Target, a bacterial HicB-like antitoxin domain-containing protein: MTRYLILLEQTEAGFAVQVPDLAISAHGENIEAAKQAATDAIRINLEAYQEAGQQVPAEQAISTHLENPDFKDLLFAFIAA

Starting antibody Fv, with heavy (H:) and light (L:) chains each numbered sequentially and target residues left unprefixed: VH: QVQLVQSGAEVKKPGSSVKVSCKASGGSRGIFAVSWVRQAPGQGLEWMGWIVTLLGKTNYAQKFQGRVIITADESSNTAYMELNSLKSEDTAVYYCAKIQFMLDLDEFKIEDLMLDIWGQGTMVTVSS VL: DIVLTQTPLSLPVSLGDQASISCRSSQSLLNSDGFNLLHWYLQKPGQSPKLLIYKGSILESGVPDRFSGSGSGTDFTLKISRVEAEDLGVYFCSQSLDLSHLTFGAGTKLELK

The predicted pose of the binder on its target:
Amino acid sequence: MTRYLILLEQTEAGFAVQVPDLAISAHGENIEAAKQAATDAIRINLEAYQEAGQQVPAEQAISTHLENPDFKDLLFAFIAA
Amino acid sequence: QVQLVQSGAEVKKPGSSVKVSCKASGGSRGIFAVSWVRQAPGQGLEWMGWIVTLLGKTNYAQKFQGRVIITADESSNTAYMELNSLKSEDTAVYYCAKIQFMLDLDEFKIEDLMLDIWGQGTMVTVSS
Amino acid sequence: DIVLTQTPLSLPVSLGDQASISCRSSQSLLNSDGFNLLHWYLQKPGQSPKLLIYKGSILESGVPDRFSGSGSGTDFTLKISRVEAEDLGVYFCSQSLDLSHLTFGAGTKLELK
């Protein structure tokens, strides 16, 4: 299992979630649903890379995302997928 | 930009209580979380406790356990720190500071935190 | 308790000098993800503290690149390559490895000779 950085933002409908190293966006009505949606999206995307015979994009250092002004004030979290 | 604005200075008698407010403005994207830190005149920084509303968790420094109550009202983006049974050594500037934190969502726990934005401070003077 | 020891407690400088401030921890601040949970704050006279450097070496937004942080584990250093008047004040290190007992160093006062 790989540990992925995700970024969360509270919305009126729950939580928006991004997986910046895989360019994934997902949403859940609560934090647990957002986590599950991100986990499922990661697994689907990894399977698609494998089926296409493509390399998964390399993860960036977490400091790169911490310094990104577009990610200011977002919640940084980790999940296993 | 997030800004933290605290309530005004207070003069209190020993044995009384003080409640300091800390209102956050300008930030709507993140999770409301603050820490309280005080500074007695000519002294260093002393952590009092924090509140993280997403996790429903409050944590108090052992020194203040039983005397401090930290609460938050998410609807108004305001945190409160109440210190009871005031003594002269409680004379200090009281700061609120916004917590930036990292979360492990598999274990639902905080991995790290830092105090990225601080309020202007509230002077509380306890004198007889 | 994690004790942070800052040296020197007072650092007299001339403008344009290089400055170096040390923070030593009683135990390693390196977490399981490889981050050093050590942060640096500047408190200018009459102001509240401001975050300068977090996780040992990462500059907070808007902090000039004349500031740098280095070190790992127990020994950490903040450097200013060319001191300016706006850099004067008290520098505090802080640790967040123990979330139930956050601690600060005693401070280093950067002041003019």

Every structure and effect on binding described here is a computational prediction, not a measurement.

## Variant 1: L:D33L

Problem: Would L:D33L leave the antibody binding any differently from the starting design?

Solution: Yes, it is predicted to bind more strongly. In CDR-L1, L:D33 forms a salt bridge with the target's R3, whereas leucine lies against the strand residue F78. L:F35 also picks up L66, L:E60 pairs with K72, and L:Y54 loses its packing with L66. R3 still has H:D104 and H:E111 as partners, so the aspartate is probably worth less than nonpolar cover for F78. This variant becomes the baseline.

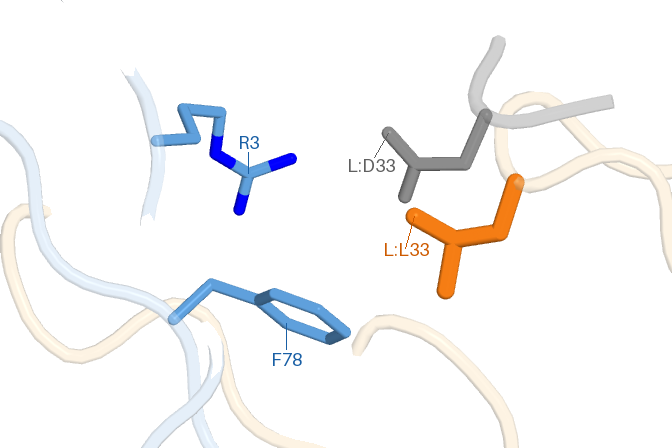
L:D33L near R3 and F78, with the old side chain gray, the new one orange and target residues blue. Here and below, any dashes link polar atoms that lie close in one sampled model; some don't hold up in repeat predictions, and the text doesn't count them.

## Variant 2: H:F101R

Problem: Would H:F101R help or hurt the interaction with the target?

Solution: It is predicted to hurt badly. In the baseline, this CDR-H3 phenylalanine rests on L75. With arginine, the complex cannot be modelled reliably, so no new contacts can be described. A charged group is probably a poor substitute for a ring on this hydrophobic surface. The baseline stays.

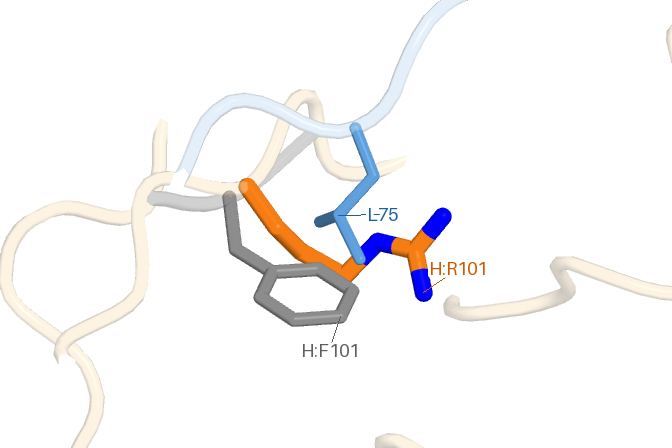
H:F101R beside the target's L75.

## Variant 3: H:L105G

Problem: Only variants predicted to improve binding fit the budget. Does H:L105G qualify?

Solution: It doesn't; predicted binding falls sharply. The CDR-H3 leucine nestles among the target's I31, K35 and I79. Glycine keeps the backbone hydrogen bonding to F78 but has no side chain to fill that space. H:I31 also loses F15 and H:E111 loses R3, while H:R29 gains contact with D73. Backbone pairing apparently cannot replace the hydrophobic packing, and the change is dropped.

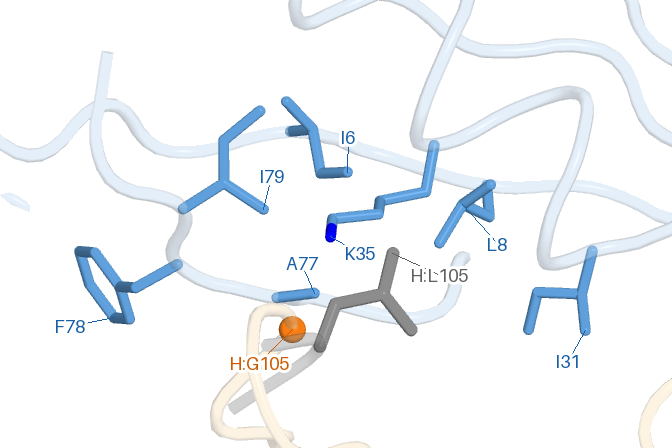
H:L105G among I6, L8, I31, K35, A77, F78 and I79.

## Variant 4: L:K55S

Problem: What is the predicted binding outcome of L:K55S?

Solution: A large reduction. The CDR-L2 lysine lies against the helix residue L66, presumably through its long hydrocarbon stem, while serine makes no lasting contact. The neighbors rearrange: L:F35 moves from L66 to F78, L:I58 moves from E67 to S63, and L:Y54 meets L66. The H:E111 bridge to R3 is also lost. Serine seems too short for this position, so lysine stays.

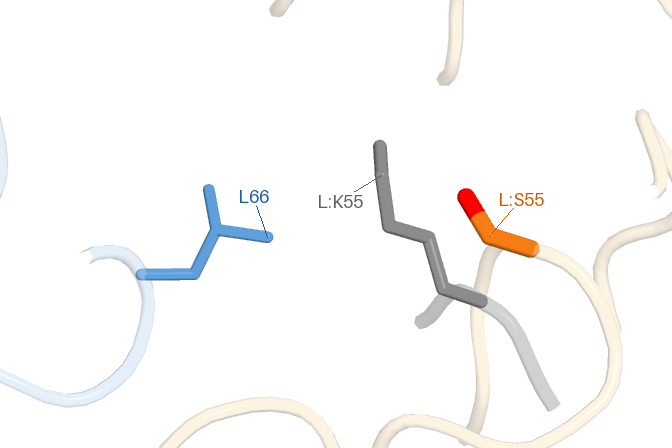
L:K55S beside the target's L66.

## Variant 5: H:L103Y and L:I58M

Problem: Do H:L103Y and L:I58M together strengthen or weaken the complex?

Solution: They are predicted to strengthen it. In CDR-H3, tyrosine keeps the backbone hydrogen bonds to F76 and F78 but gives up leucine's contact with L75. In CDR-L2, isoleucine touches only E67, whereas the longer, flexible methionine stretches along S63, L66 and E67. H:G30 also gains a backbone bond to D73 and H:M102 reaches I62, while H:D106 loses I79. Fuller coverage of the helix is a plausible explanation, but neither change is tested alone. Both enter the new baseline.

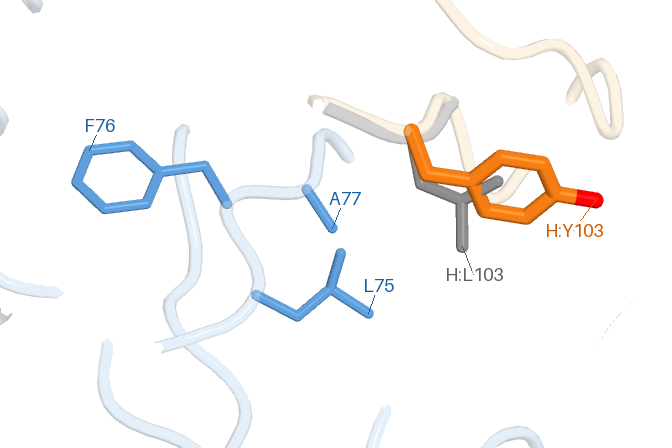
H:L103Y beside L75, F76 and A77.

## Variant 6: H:F108K

Problem: Does H:F108K represent an improvement in binding?

Solution: No; predicted binding is neither better nor worse. This CDR-H3 phenylalanine has no persistent target contact in the baseline, and lysine only grazes E32, forming no salt bridge. H:L105 gains a contact with I6. The position appears peripheral, and the baseline stays.

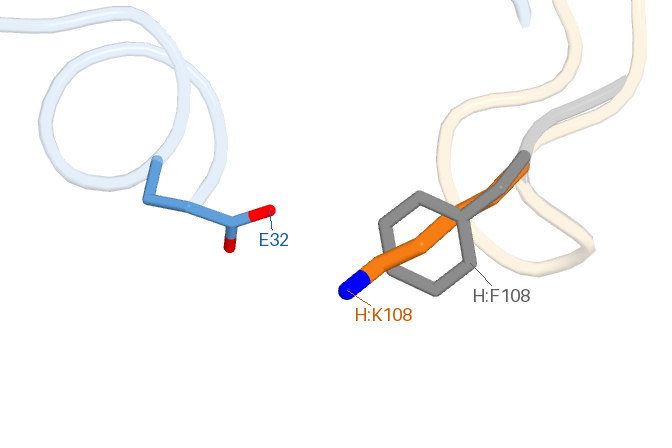
H:F108K near the target's E32.

## Variant 7: H:Q100H

Problem: Would H:Q100H make the antibody bind any differently from the baseline?

Solution: Yes, more weakly in the prediction. The CDR-H3 glutamine just brushes D73 and L74. Histidine does more locally, meeting F76 and hydrogen bonding to the K72 backbone. However, H:R29 loses its own bond to that backbone, and H:K98 loses its salt bridge with D73. The ring may disturb the polar network around this target loop by more than it contributes. Glutamine stays.

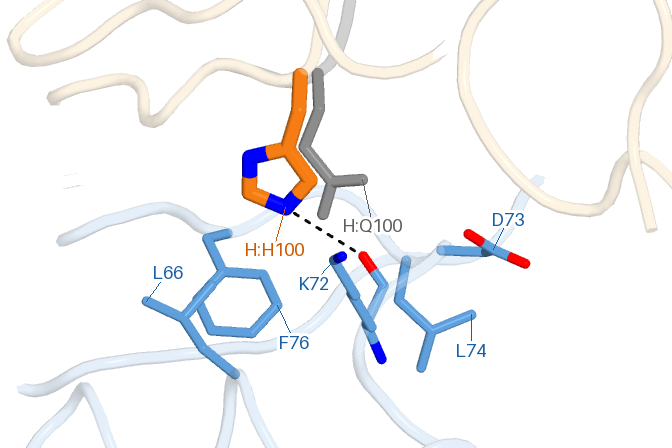
H:Q100H near L66, K72, D73, L74 and F76.

## Variant 8: H:M102I and L:F35L

Problem: Would combining H:M102I and L:F35L help or hurt?

Solution: The pair is predicted to hurt. H:M102 in CDR-H3 spans I62 and L66 on the helix and F76 and F78 on the strand, but isoleucine keeps only the strand contacts. In CDR-L1, L:L35 still touches I62 and L66, as phenylalanine does, and H:D106 regains I79. Thinner packing against the helix may be responsible, though this variant cannot divide the blame. Neither change is kept.

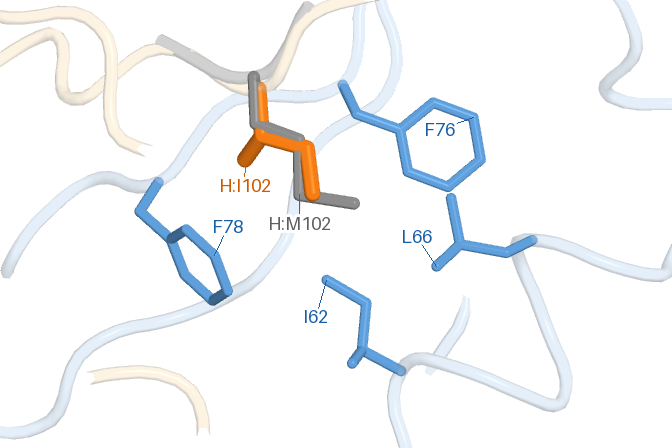
H:M102I among I62, L66, F76 and F78.

## Variant 9: H:M102I

Problem: On a budget reserved for predicted improvements, does H:M102I alone qualify?

Solution: It doesn't; predicted binding drops steeply. Isoleucine again holds F76 and F78 while losing I62 and L66. H:D106 gains I79, and H:G30 loses its backbone bond to D73. A shorter, branched side chain probably cannot bridge strand and helix as methionine does. The contacts do not clearly explain why variant 8 suffers less. Methionine stays.

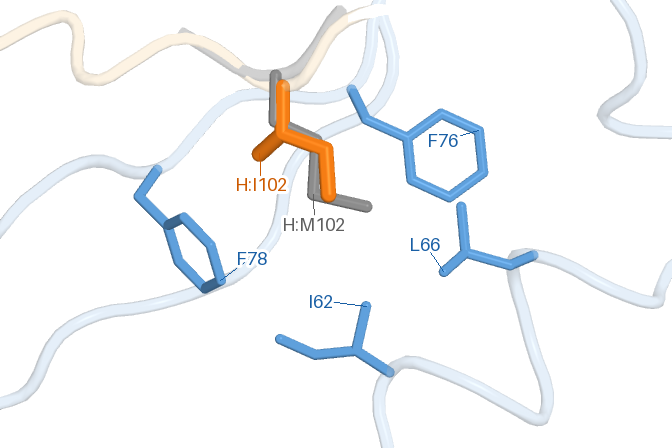
H:M102I as a single change, with I62, L66, F76 and F78.

## Variant 10: L:L37D

Problem: What does L:L37D do to binding?

Solution: No meaningful shift is predicted. Neither leucine nor aspartate at this CDR-L1 position maintains contact with the target, which probably explains why the new charge is tolerated. The baseline stays.

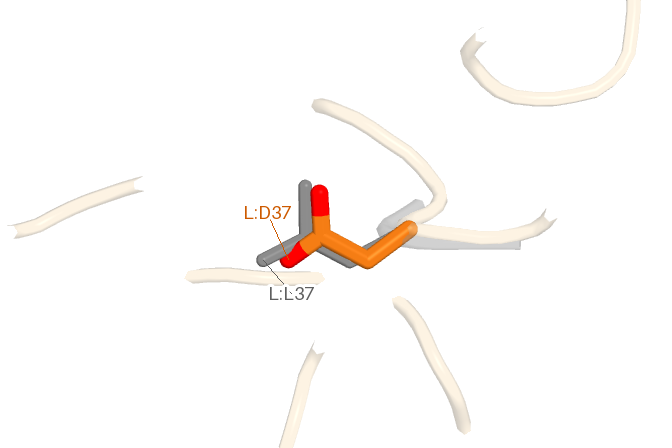
L:L37D, with no target residue close enough to be drawn.

## Variant 11: L:F35L

Problem: Does L:F35L alone strengthen or weaken the complex?

Solution: It weakens the modelled complex. Phenylalanine covers I62 and L66, while leucine here holds neither consistently, and the H:G30 bond to D73 disappears. Leucine does reach both residues in variant 8, so the smaller side chain seems a less dependable partner for the helix than the broad ring. Phenylalanine stays.

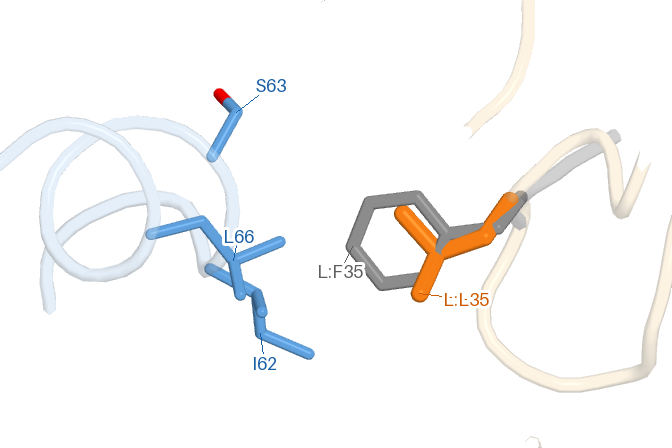
L:F35L near I62, S63 and L66.

## Variant 12: H:S28T

Problem: Is H:S28T an improvement in binding?

Solution: No; predicted binding is essentially level. The CDR-H1 serine has no regular partner on the target, and threonine only skims D73. H:G30 loses its backbone bond to D73 at no evident cost, suggesting that this bond alone does not explain the declines in variants 9 and 11. The change is not kept.

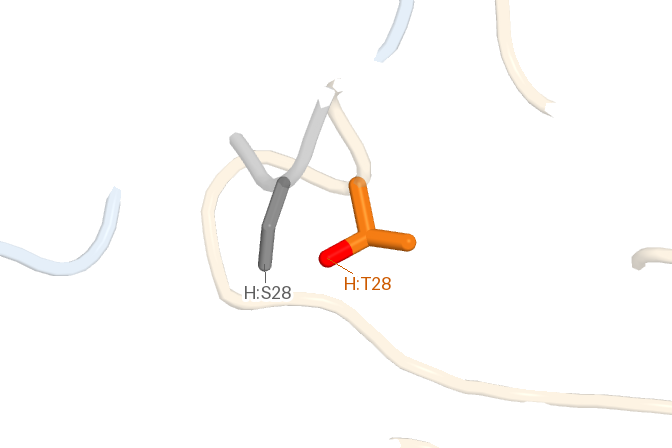
H:S28T, with no target residue near enough to be drawn.

## Variant 13: H:L54V and H:Q100H

Problem: Would H:L54V with H:Q100H bind any differently from the baseline?

Solution: Yes, it is expected to bind more weakly. In CDR-H2, valine preserves leucine's contacts with the target's F15 and I31. Histidine again trades light contact with D73 and L74 for F76, and H:R29 again loses the K72 backbone. The H:K98 salt bridge survives this time, so H:R29 is the more consistent clue. H:Q100H alone is already unfavorable, leaving valine's own effect uncertain. Both changes are dropped.

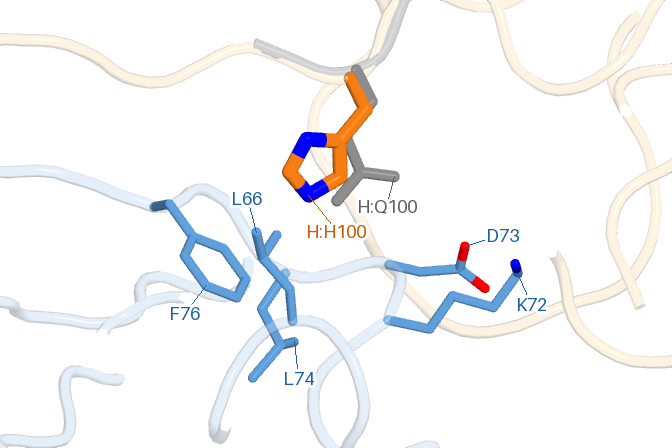
H:Q100H with L66, K72, D73, L74 and F76.

## Variant 14: L:F35L and L:M58I

Problem: Would L:F35L with L:M58I help or hurt the interaction?

Solution: They are predicted to hurt. L:L35 keeps I62 but loses L66, and restoring isoleucine at L:58 keeps L66 and E67 but loses S63. L:L33 picks up I62. Both changes trim coverage of the helix, but L:F35L is unfavorable by itself, so this does not establish methionine's separate value. The baseline stays.

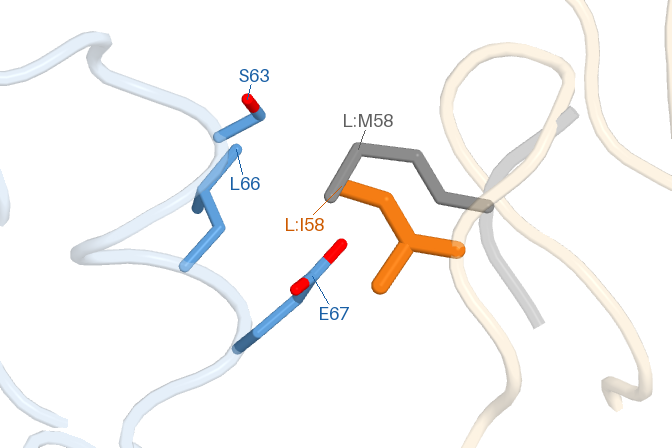
L:M58I alongside S63, L66 and E67.

## Variant 15: H:L105D and L:L33G

Problem: If the budget covers only predicted gains, does H:L105D with L:L33G qualify?

Solution: It doesn't; predicted binding falls a long way, and no trustworthy binding arrangement emerges. In the baseline, H:L105 fits among the target's I31, K35, A77 and I79, and L:L33 covers F78. Aspartate would bring a charge into a largely hydrophobic site, while glycine would remove the cover from F78. Either could be costly, and neither is kept.

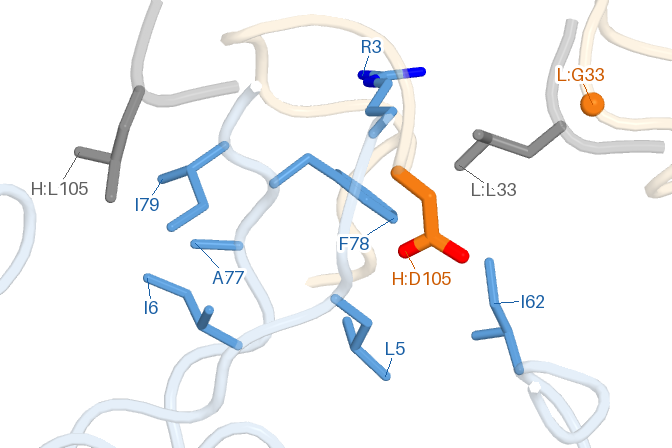
H:L105D and L:L33G laid onto the baseline's pose, with R3, L5, I6, I62, A77, F78 and I79.

## Variant 16: H:D106S and L:Y54W

Problem: What is the binding outcome of H:D106S with L:Y54W?

Solution: A large predicted reduction. In CDR-H3, serine keeps the hydrogen bond to the A80 backbone but loses aspartate's salt bridge with K35. At framework position L:54, tryptophan settles against L66, where tyrosine only brushes L66 and E67, and L:M58 loses E67. The missing charge pair or crowding by the larger ring could be responsible; this variant cannot separate them. The baseline stays.

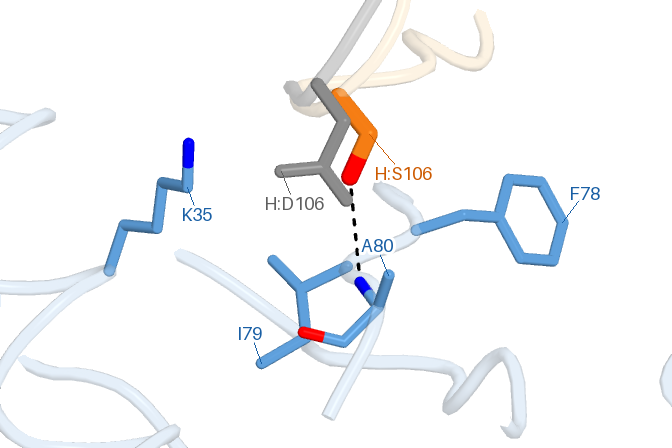
H:D106S near K35, F78, I79 and A80.

## What the target wants

The best design is variant 5, carrying L:D33L, H:L103Y and L:I58M. It has a confidently modelled interface and is predicted to bind far better than the start.

Final sequence: VH: QVQLVQSGAEVKKPGSSVKVSCKASGGSRGIFAVSWVRQAPGQGLEWMGWIVTLLGKTNYAQKFQGRVIITADESSNTAYMELNSLKSEDTAVYYCAKIQFMYDLDEFKIEDLMLDIWGQGTMVTVSS VL: DIVLTQTPLSLPVSLGDQASISCRSSQSLLNSLGFNLLHWYLQKPGQSPKLLIYKGSMLESGVPDRFSGSGSGTDFTLKISRVEAEDLGVYFCSQSLDLSHLTFGAGTKLELK

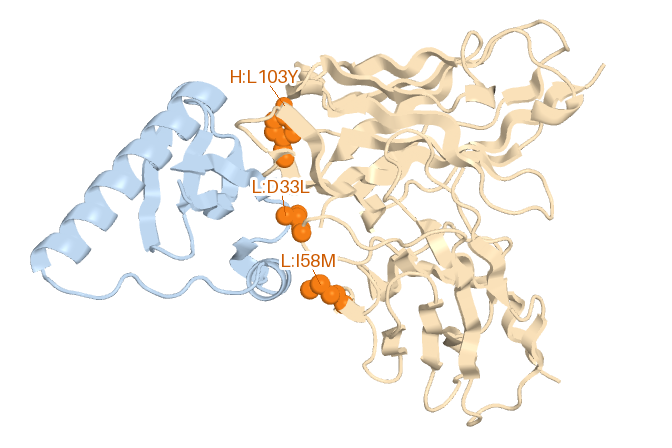
The final complex, with the target pale blue, the antibody pale orange and side chains that differ from the start as orange spheres.

The predictions favor a CDR-H3 that pairs its backbone with F76 and F78, through H:Y103 and H:L105, and sets hydrophobic side chains around that strand. These are an aromatic ring at H:101 for L75, a long, flexible methionine at H:102 reaching I62 and L66, and leucine at H:105 between the target's I31 and I79. On the light chain, they favor leucine at L:33 for F78, phenylalanine at L:35 and a long side chain at L:55 for the helix. Methionine at L:58 extends that coverage, though its benefit is seen only together with H:Y103.

Salt bridges surround this core: H:R29 with E9, H:K98 with D73, H:D104 and H:E111 with R3, H:D106 with K35, and L:E60 with K72. None of these residues is changed in isolation, so their individual worth is unknown. H:28, H:108 and L:37 tolerate the changes tried but gain nothing. The predictions argue against putting charges at the hydrophobic anchors, shortening the side chains that reach the helix, and adding contacts, as H:Q100H does, at the expense of those already around K72 and D73.